Client: What is the target, and where does the binder sit?

Consultant: It is an ACT domain-containing protein, possibly just one domain of it. The site is a β-strand and the helix beside it.

Target sequence: MERRFYLVDAQVLPEVFLKVVRAKELLASGEARSISAATRSVDLSRSAFYKYKDCIFDSENGREVITVMATLRDETGALQSLLAGISAAGASIVTINQSTPENGAALVAVTIRTDTMQMTPEELTEKLSRQRMVVGVHCGYNL

Client: We start from this 65-residue minibinder: MKRRRVKGWNWRFSDDGTLHFYLIFDDGSYSAVSRKMTREELMELLSNPDKFRDFFIRALKLLGV

Predicted complex (target, then binder):
């Protein structure tokens, strides 16, 4: 199913969503070193954090950065296809890191900004995982 | 002097706008070349597998391979 995002004034949002944004800020700034610490700091359950972390974003702070970690087949065009998929999702690429393939597979780490992204990180990883040349992929929120 | 054998390579684009290319040798040493590059230039380079391959080959030549 396709996701839709709306721009909503924070004043009309339930407090739980504002806490989610606050917890993500603490993690991004390094003030909290773990999800447990961040969620405790804002009086938010971990389950609520995981439920909403990819559904609500601060549009004013729109430079959230996550890392897409992909294992690619050692084939021509695999990197280009991965990057095209990330760009098609509306994400901005910040860094890329790739090493020599081992056992026919290459590890690639792509750090992206998600402020214009049209889907959740989980939806992005699922979409990227469907590429023929992608052996595995996941996203992380760490810096 | 004994020539080092290439074991592998790594490349990365860092958030300060530098493209790094590392050639890694079997004795644990490495050689590196770097170039400042805008994100727009990088995405143009990466959008075409032939251009990226040619850049890769040129980087290897600069490192003596």
């Amino acid at each position: 199913m396709e996701r839709r995002f709306y721009l909503v004034d924070a004043q009309v949002l339930p407090e739980v969503f504002l806490k989610v944004v606050r917890a993500k800020e603490l993690l991004a700034s390094g003030e909290a070193r773990s999800i447990s610490a961040a969620t405790r700091s804002v009086d938010l359950s971990r389950s609520a954090f995981y439920k909403y972390k990819d559904c609500i974003f601060d549009s004013e702070n729109g430079r959230e950065v996550i890392t897409v970690m992909a294992t690619l087949r050692d084939e021509t065009g695999a990197l280009q296809s991965l990057l095209a998929g990330i760009s098609a999702a509306g994400a901005s690429i910040v860094t890329i890191n790739q090493s020599t393939p081992e056992n026919g597979a290459a590890l690639v780490a792509v750090t992206i900004r998600t402020d214009t992204m049209q889907m959740t990180p989980e939806e992005l990883t699922e979409k990227l995982s469907r590429q023929r040349m992608v052996v595995g992929v996941h996203c992380g929120y760490n810096l | 002097m004994k020539r080092r054998r290439v074991k592998g390579w790594n490349w990365r684009f860092s958030d300060d706008g530098t493209l790094h290319f590392y050639l890694i040798f079997d004795d644990g040493s490495y050689s590196a070349v770097s170039r400042k590059m805008t994100r727009e230039e990088l995405m143009e380079l990466l959008s075409n597998p032939d251009k990226f391959r040619d850049f890769f080959i040129r980087a290897l030549k600069l490192l003596g391979v």

Consultant: Every structure and outcome here is a model's prediction, untested by experiment. Residues numbered above 65 belong to the target, and the rest to the binder. Each design is compared with the template, meaning the best so far.

Client: What happens with W11L and S14A, in the binder's first strand?

Consultant: Together they are predicted to improve binding, and this becomes the template. W11 lay against target L79, I96 and Q98, pairing its backbone with Q98. L11 touches and pairs with I96 instead, so the strand slides by two residues, and K7 takes over from W9 in pairing with T100. A14 loses serine's faint contact with V94 and T95. The new alignment may explain the gain, though neither swap is isolated.

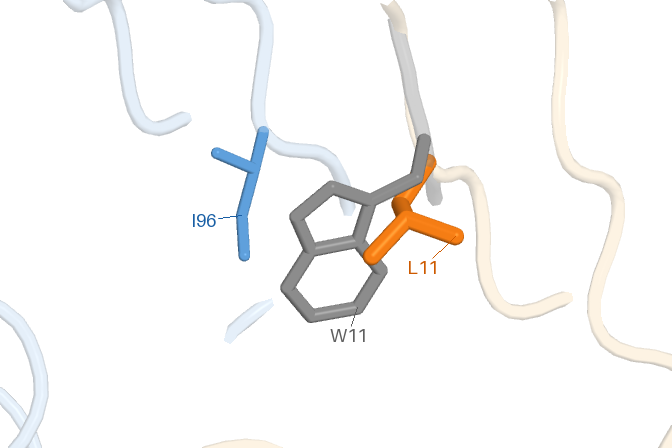
W11L near target I96, with the old binder laid onto the new pose; old side chains are gray, new ones orange and target residues blue. Throughout, dashed lines are the polar contacts of just the one model drawn; the discussion ignores those that don't recur across predictions.

Client: And S47L, in the binder's first helix?

Consultant: This is expected to be a stronger binder. Serine only grazed Q80, whereas leucine rests against L83 and A84 on the target helix. Covering that nonpolar patch probably outweighs the loss of L11's side-chain contact with I96. L47 joins the template.

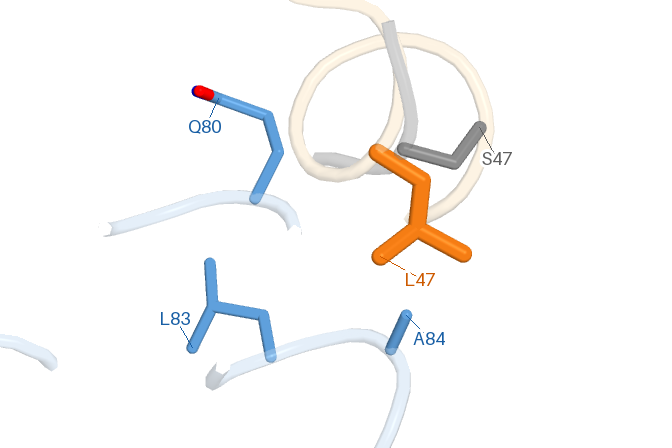
S47L with target Q80, L83 and A84.

Client: What about F13K in the strand, with F52Y in the second helix?

Consultant: Predicted binding is much weaker, and the binder has no reliable placement. In the template, F13 pairs its backbone with V94 and F52 lies against L79. Adding a charge and a hydroxyl near nonpolar surfaces could be costly, but either swap might be responsible.

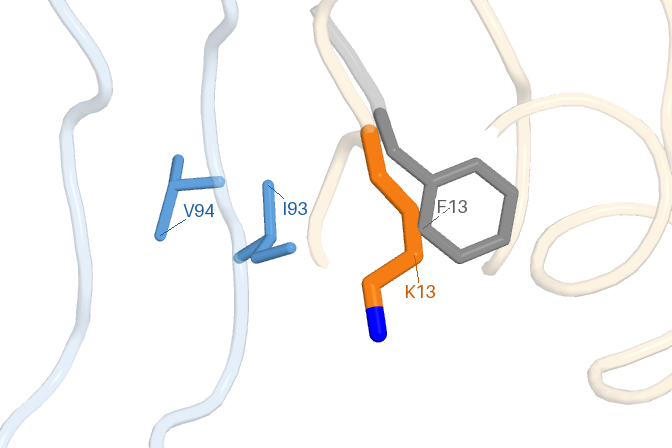
F13K with target I93 and V94.

Client: Suppose we combine V6S, L11T and M43H.

Consultant: The modelled interface deteriorates sharply, leaving no trustworthy pose. V6, in a loop, made a backbone hydrogen bond to T100, L11 paired with I96, and M43 in the first helix brushed S87 and I93. All three replacements are more polar, but their effects cannot be separated.

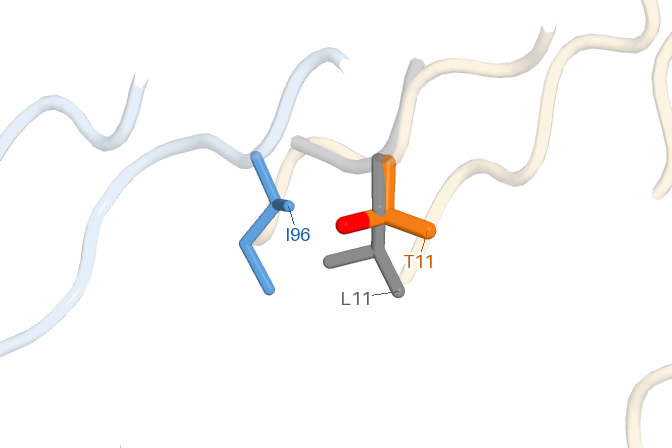
L11T with target I96.

Client: How does L46T fare, in the first helix?

Consultant: It is predicted to impair binding. Leucine spans L83, I93 and I96, bridging the target's helix and strand, while threonine reaches only L83. L11 regains contact with I96, but a short, polar side chain at 46 seems to leave this hydrophobic groove underfilled.

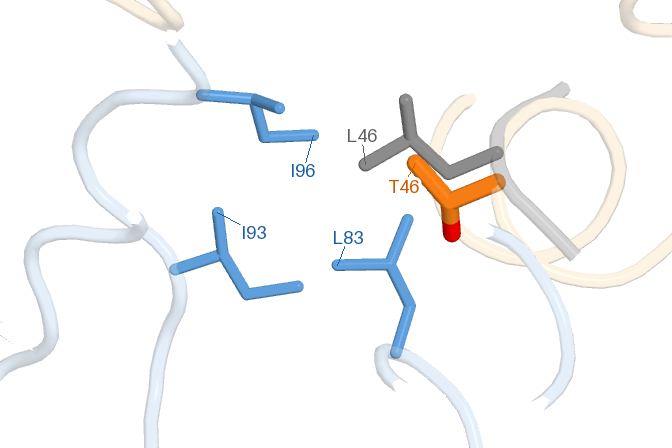
L46T with target L83, I93 and I96.

Client: What of G8L in the strand, with P49D and F52L in the second helix?

Consultant: Expect a far weaker binder from this model. L8, like glycine, only skims the target around Q98 to T100. D49 keeps proline's contact with Q80, but L52 hardly reaches L79, where phenylalanine sat snugly. L11 gains contact with I96, and L47 a backbone hydrogen bond to Q80. Losing the aromatic ring may hurt, as may losing proline's rigidity.

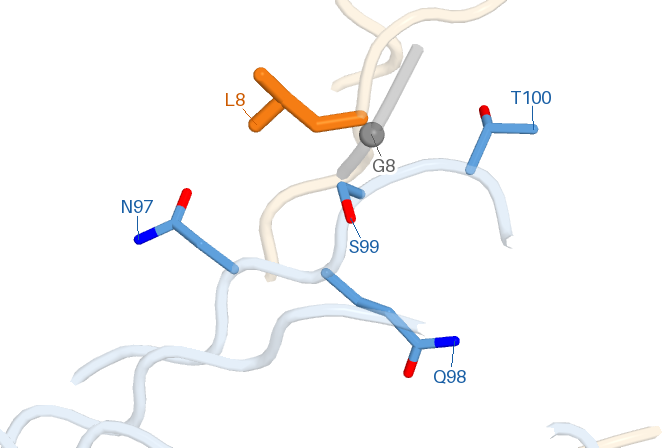
G8L with target N97, Q98, S99 and T100, the old binder laid onto the new pose.

Client: And F52L paired with L11V?

Consultant: Predicted binding is much weaker. V11 keeps the backbone pairing with I96, and L46 gains a backbone hydrogen bond to Q80, but L52 only brushes L79 and Q80. Both designs with F52L loosen the L79 contact, which suggests the ring matters, although that swap never appears alone.

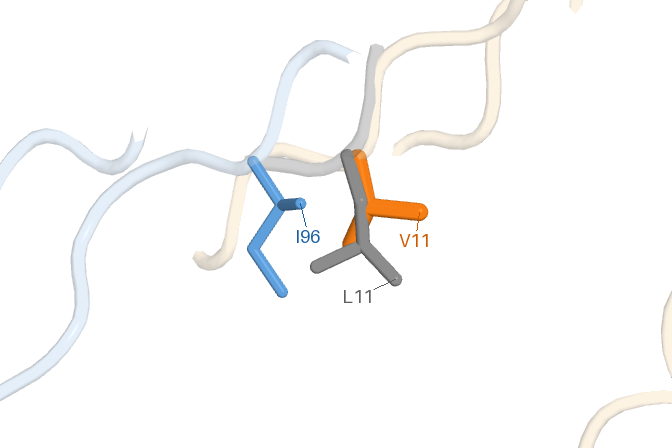
L11V with target I96, the old binder laid onto the new pose.

Client: What do L11A, F13L and N48K do together?

Consultant: The modelled interface deteriorates. A11 and L13 keep their backbone pairings, and L13 adds contact with I93 and V94. K48, in the loop between the helices, is as marginal to Q80 as asparagine was. Binder R39, however, loses its hydrogen bond to the I93 backbone. That loss or the smaller side chain at 11 could be the cause.

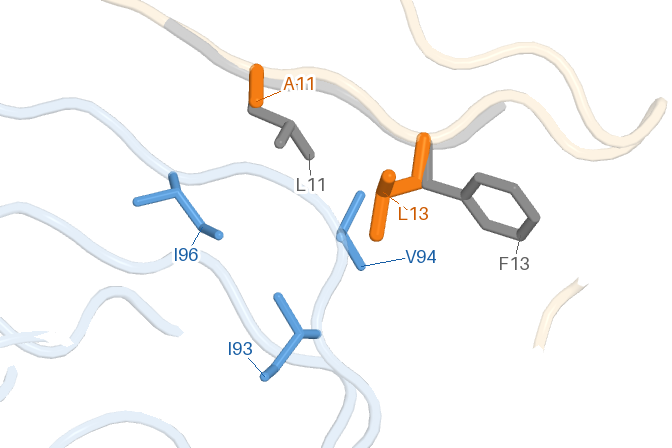
L11A and F13L with target I93, V94 and I96.

Client: And N48T alone?

Consultant: Predicted binding is essentially unchanged, so the template keeps N48. Both side chains merely graze Q80, and this loop position appears to contribute little directly.

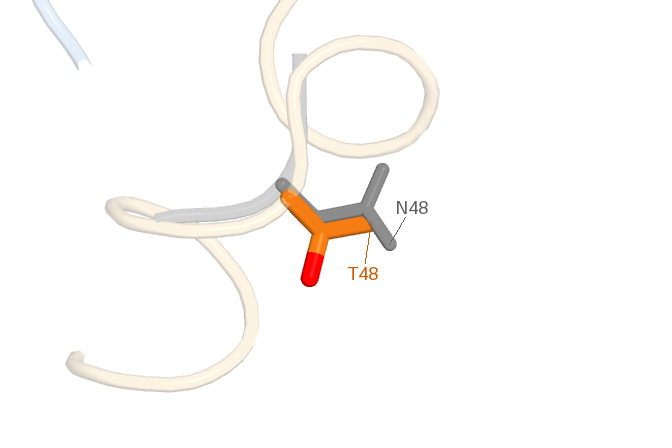
N48T, with no target residue close enough to be drawn.

Client: How about K7F, L11V and R12L, all in the first strand?

Consultant: They are predicted to impair binding severely. The backbone bonds from 7 to T100 and from 11 to I96 survive, and L12 touches V94 as well as arginine's partner T95. Binder R39 now sits near target R113, putting two positive charges together. That may contribute, as may L11V, but the contacts do not explain so large a drop.

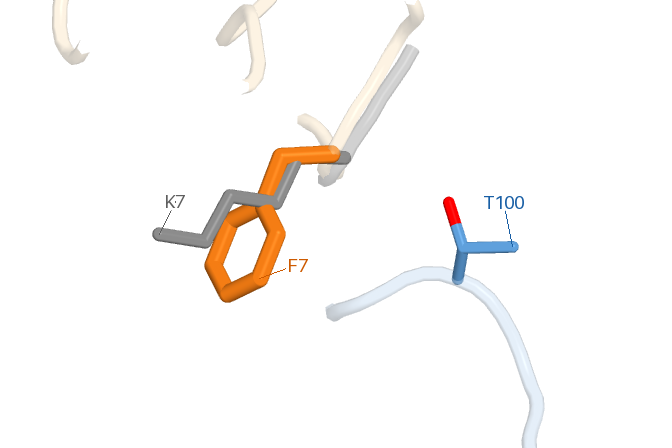
K7F with target T100, the old binder laid onto the new pose.

Client: What if we make R39L, in the first helix?

Consultant: It is expected to be a weaker binder. Arginine donates a hydrogen bond to the backbone of I93. Leucine's side chain cannot, and it finds no lasting contact instead. That polar link seems worth keeping.

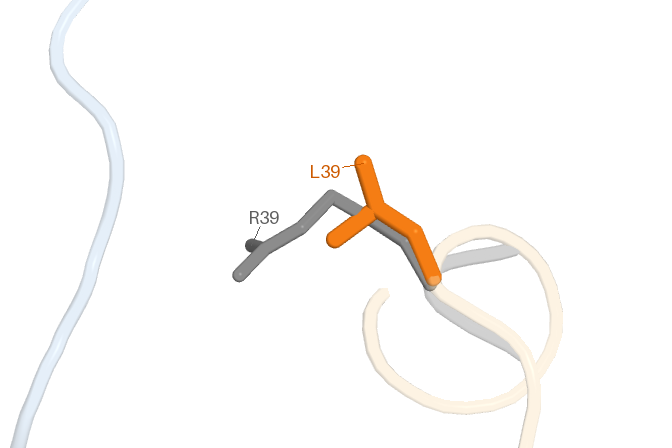
R39L, the old binder laid onto the new pose, with no target residue close enough to be drawn.

Client: And P49I?

Consultant: Predicted binding is weaker. Isoleucine extends proline's contact with Q80 to L79 and L83, and W9, L11 and F13 gain contacts along the target strand. But L46 loses L83 and I96, and R39 loses its bond to I93. The bulkier residue may push the first helix out of its seat.

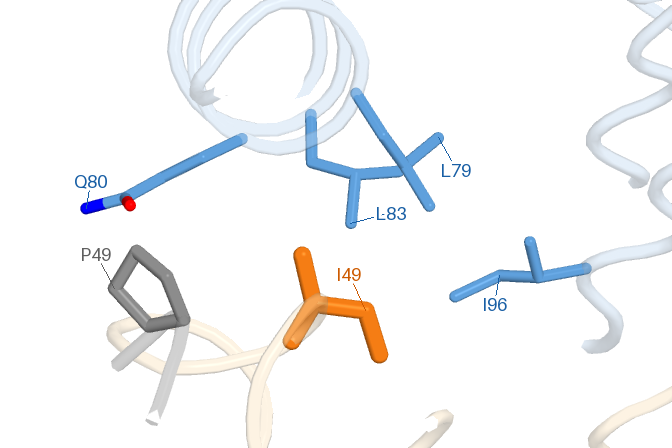
P49I with target L79, Q80, L83 and I96, the old binder laid onto the new pose.

Client: What about P49L at the same spot?

Consultant: Here the modelled interface deteriorates drastically, with no dependable pose to inspect. Aspartate, isoleucine and leucine all lack proline's ring, which suits the start of a helix. I infer that its compact, rigid shape helps position the binder against Q80.

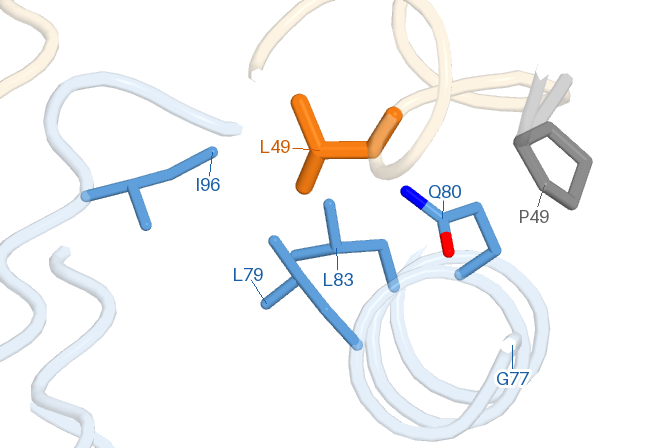
P49L with target G77, L79, Q80, L83 and I96, the variant laid onto the earlier design's pose.

Client: What does N10Q do in the strand?

Consultant: It is predicted to improve binding and is carried into the template. Asparagine hardly reached I96 and N97, while glutamine lies against N97 and hydrogen-bonds to it. One extra methylene apparently brings the amide within range of its partner.

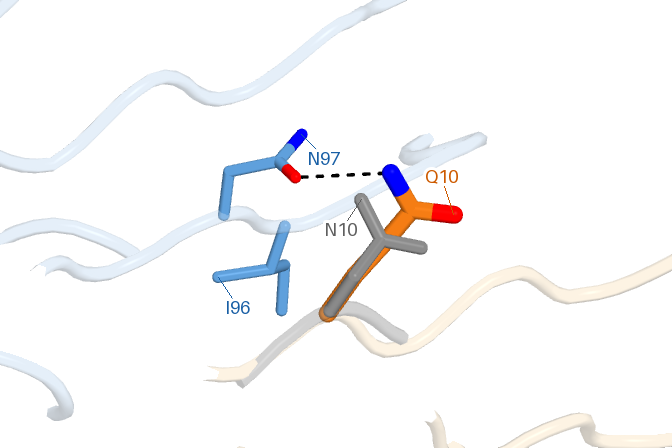
N10Q with target I96 and N97.

Client: And F13L with L42F and L46I in the first helix?

Consultant: This is expected to be a stronger binder, and all three enter the template. L13 keeps the pairing with V94. F42 reaches I93, where leucine had no steady contact, and I46 still spans L83, I93 and I96. Q10 also gains contact with T95. Fuller coverage of the groove is a plausible reason, but no single swap can take the credit.

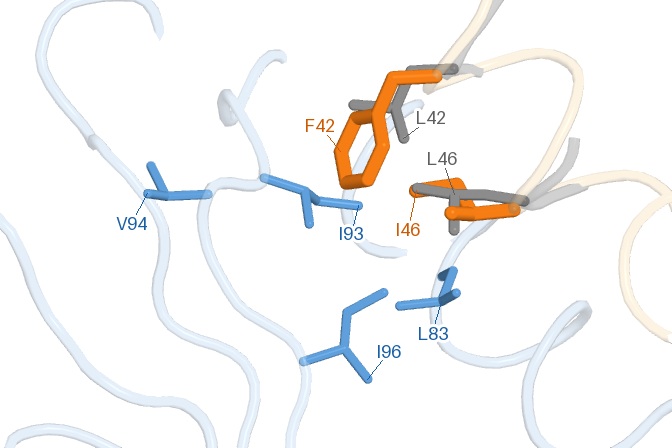
L46I and L42F with target L83, I93, V94 and I96.

Client: How does K7L fare?

Consultant: It makes no appreciable difference to predicted binding, and K7 stays. Both residues hydrogen-bond to T100 through the backbone, which probably explains why the side chain can change.

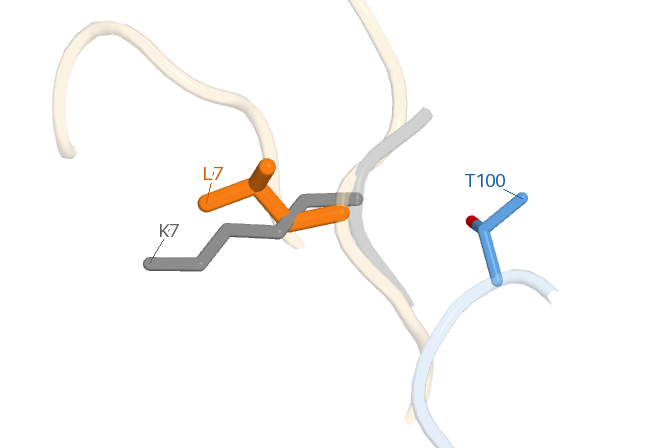
K7L with target T100.

Client: And L11F?

Consultant: Predicted binding is weaker. The backbone still pairs with I96, so the contacts offer no explanation. Every smaller or larger residue at 11 occurs in a design ranked below its leucine counterpart, hinting at a shape preference, though only this swap is isolated.

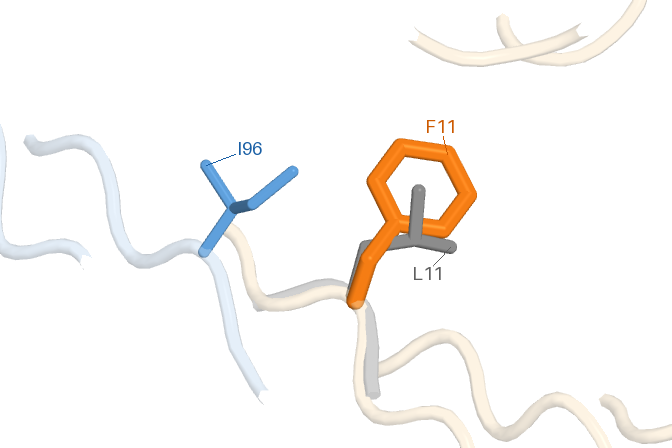
L11F with target I96.

Client: Which design is best overall?

Consultant: The one carrying N10Q, W11L, F13L, S14A, L42F, L46I and S47L. It is expected to be a much stronger binder than the start, and its interface is modelled with confidence.

Final sequence: MKRRRVKGWQLRLADDGTLHFYLIFDDGSYSAVSRKMTREEFMELILNPDKFRDFFIRALKLLGV

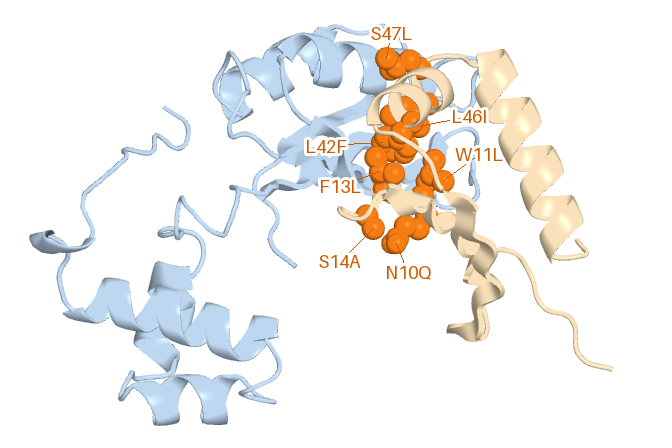
The whole final complex, with the target pale blue, the binder pale orange and side chains that differ from the start as orange spheres.

Client: So what does this target want from a binder?

Consultant: The predictions favor a strand that pairs with the target's, through binder positions 7, 9, 11 and 13 opposite T100, Q98, I96 and V94. Leucine is preferred at 11, while 7 accepts lysine or leucine. The best model also has W9 against L79, I96 and Q98, and a salt bridge from D15 to R113.

Beside the strand, they favor substantial hydrophobic side chains: F42 on I93, leucine or isoleucine at 46 across the groove, L47 on L83 and A84, and probably F52 on L79. Polar residues help where they reach a partner, as Q10 does with N97 and R39 with the I93 backbone, despite nearby R113.

They argue against a short polar residue at 46, a bulky replacement for P49, phenylalanine at 11 and losing R39's hydrogen bond. Less certainly, because those swaps come in groups, they discourage shrinking 11 or 52 and putting a charge at 13.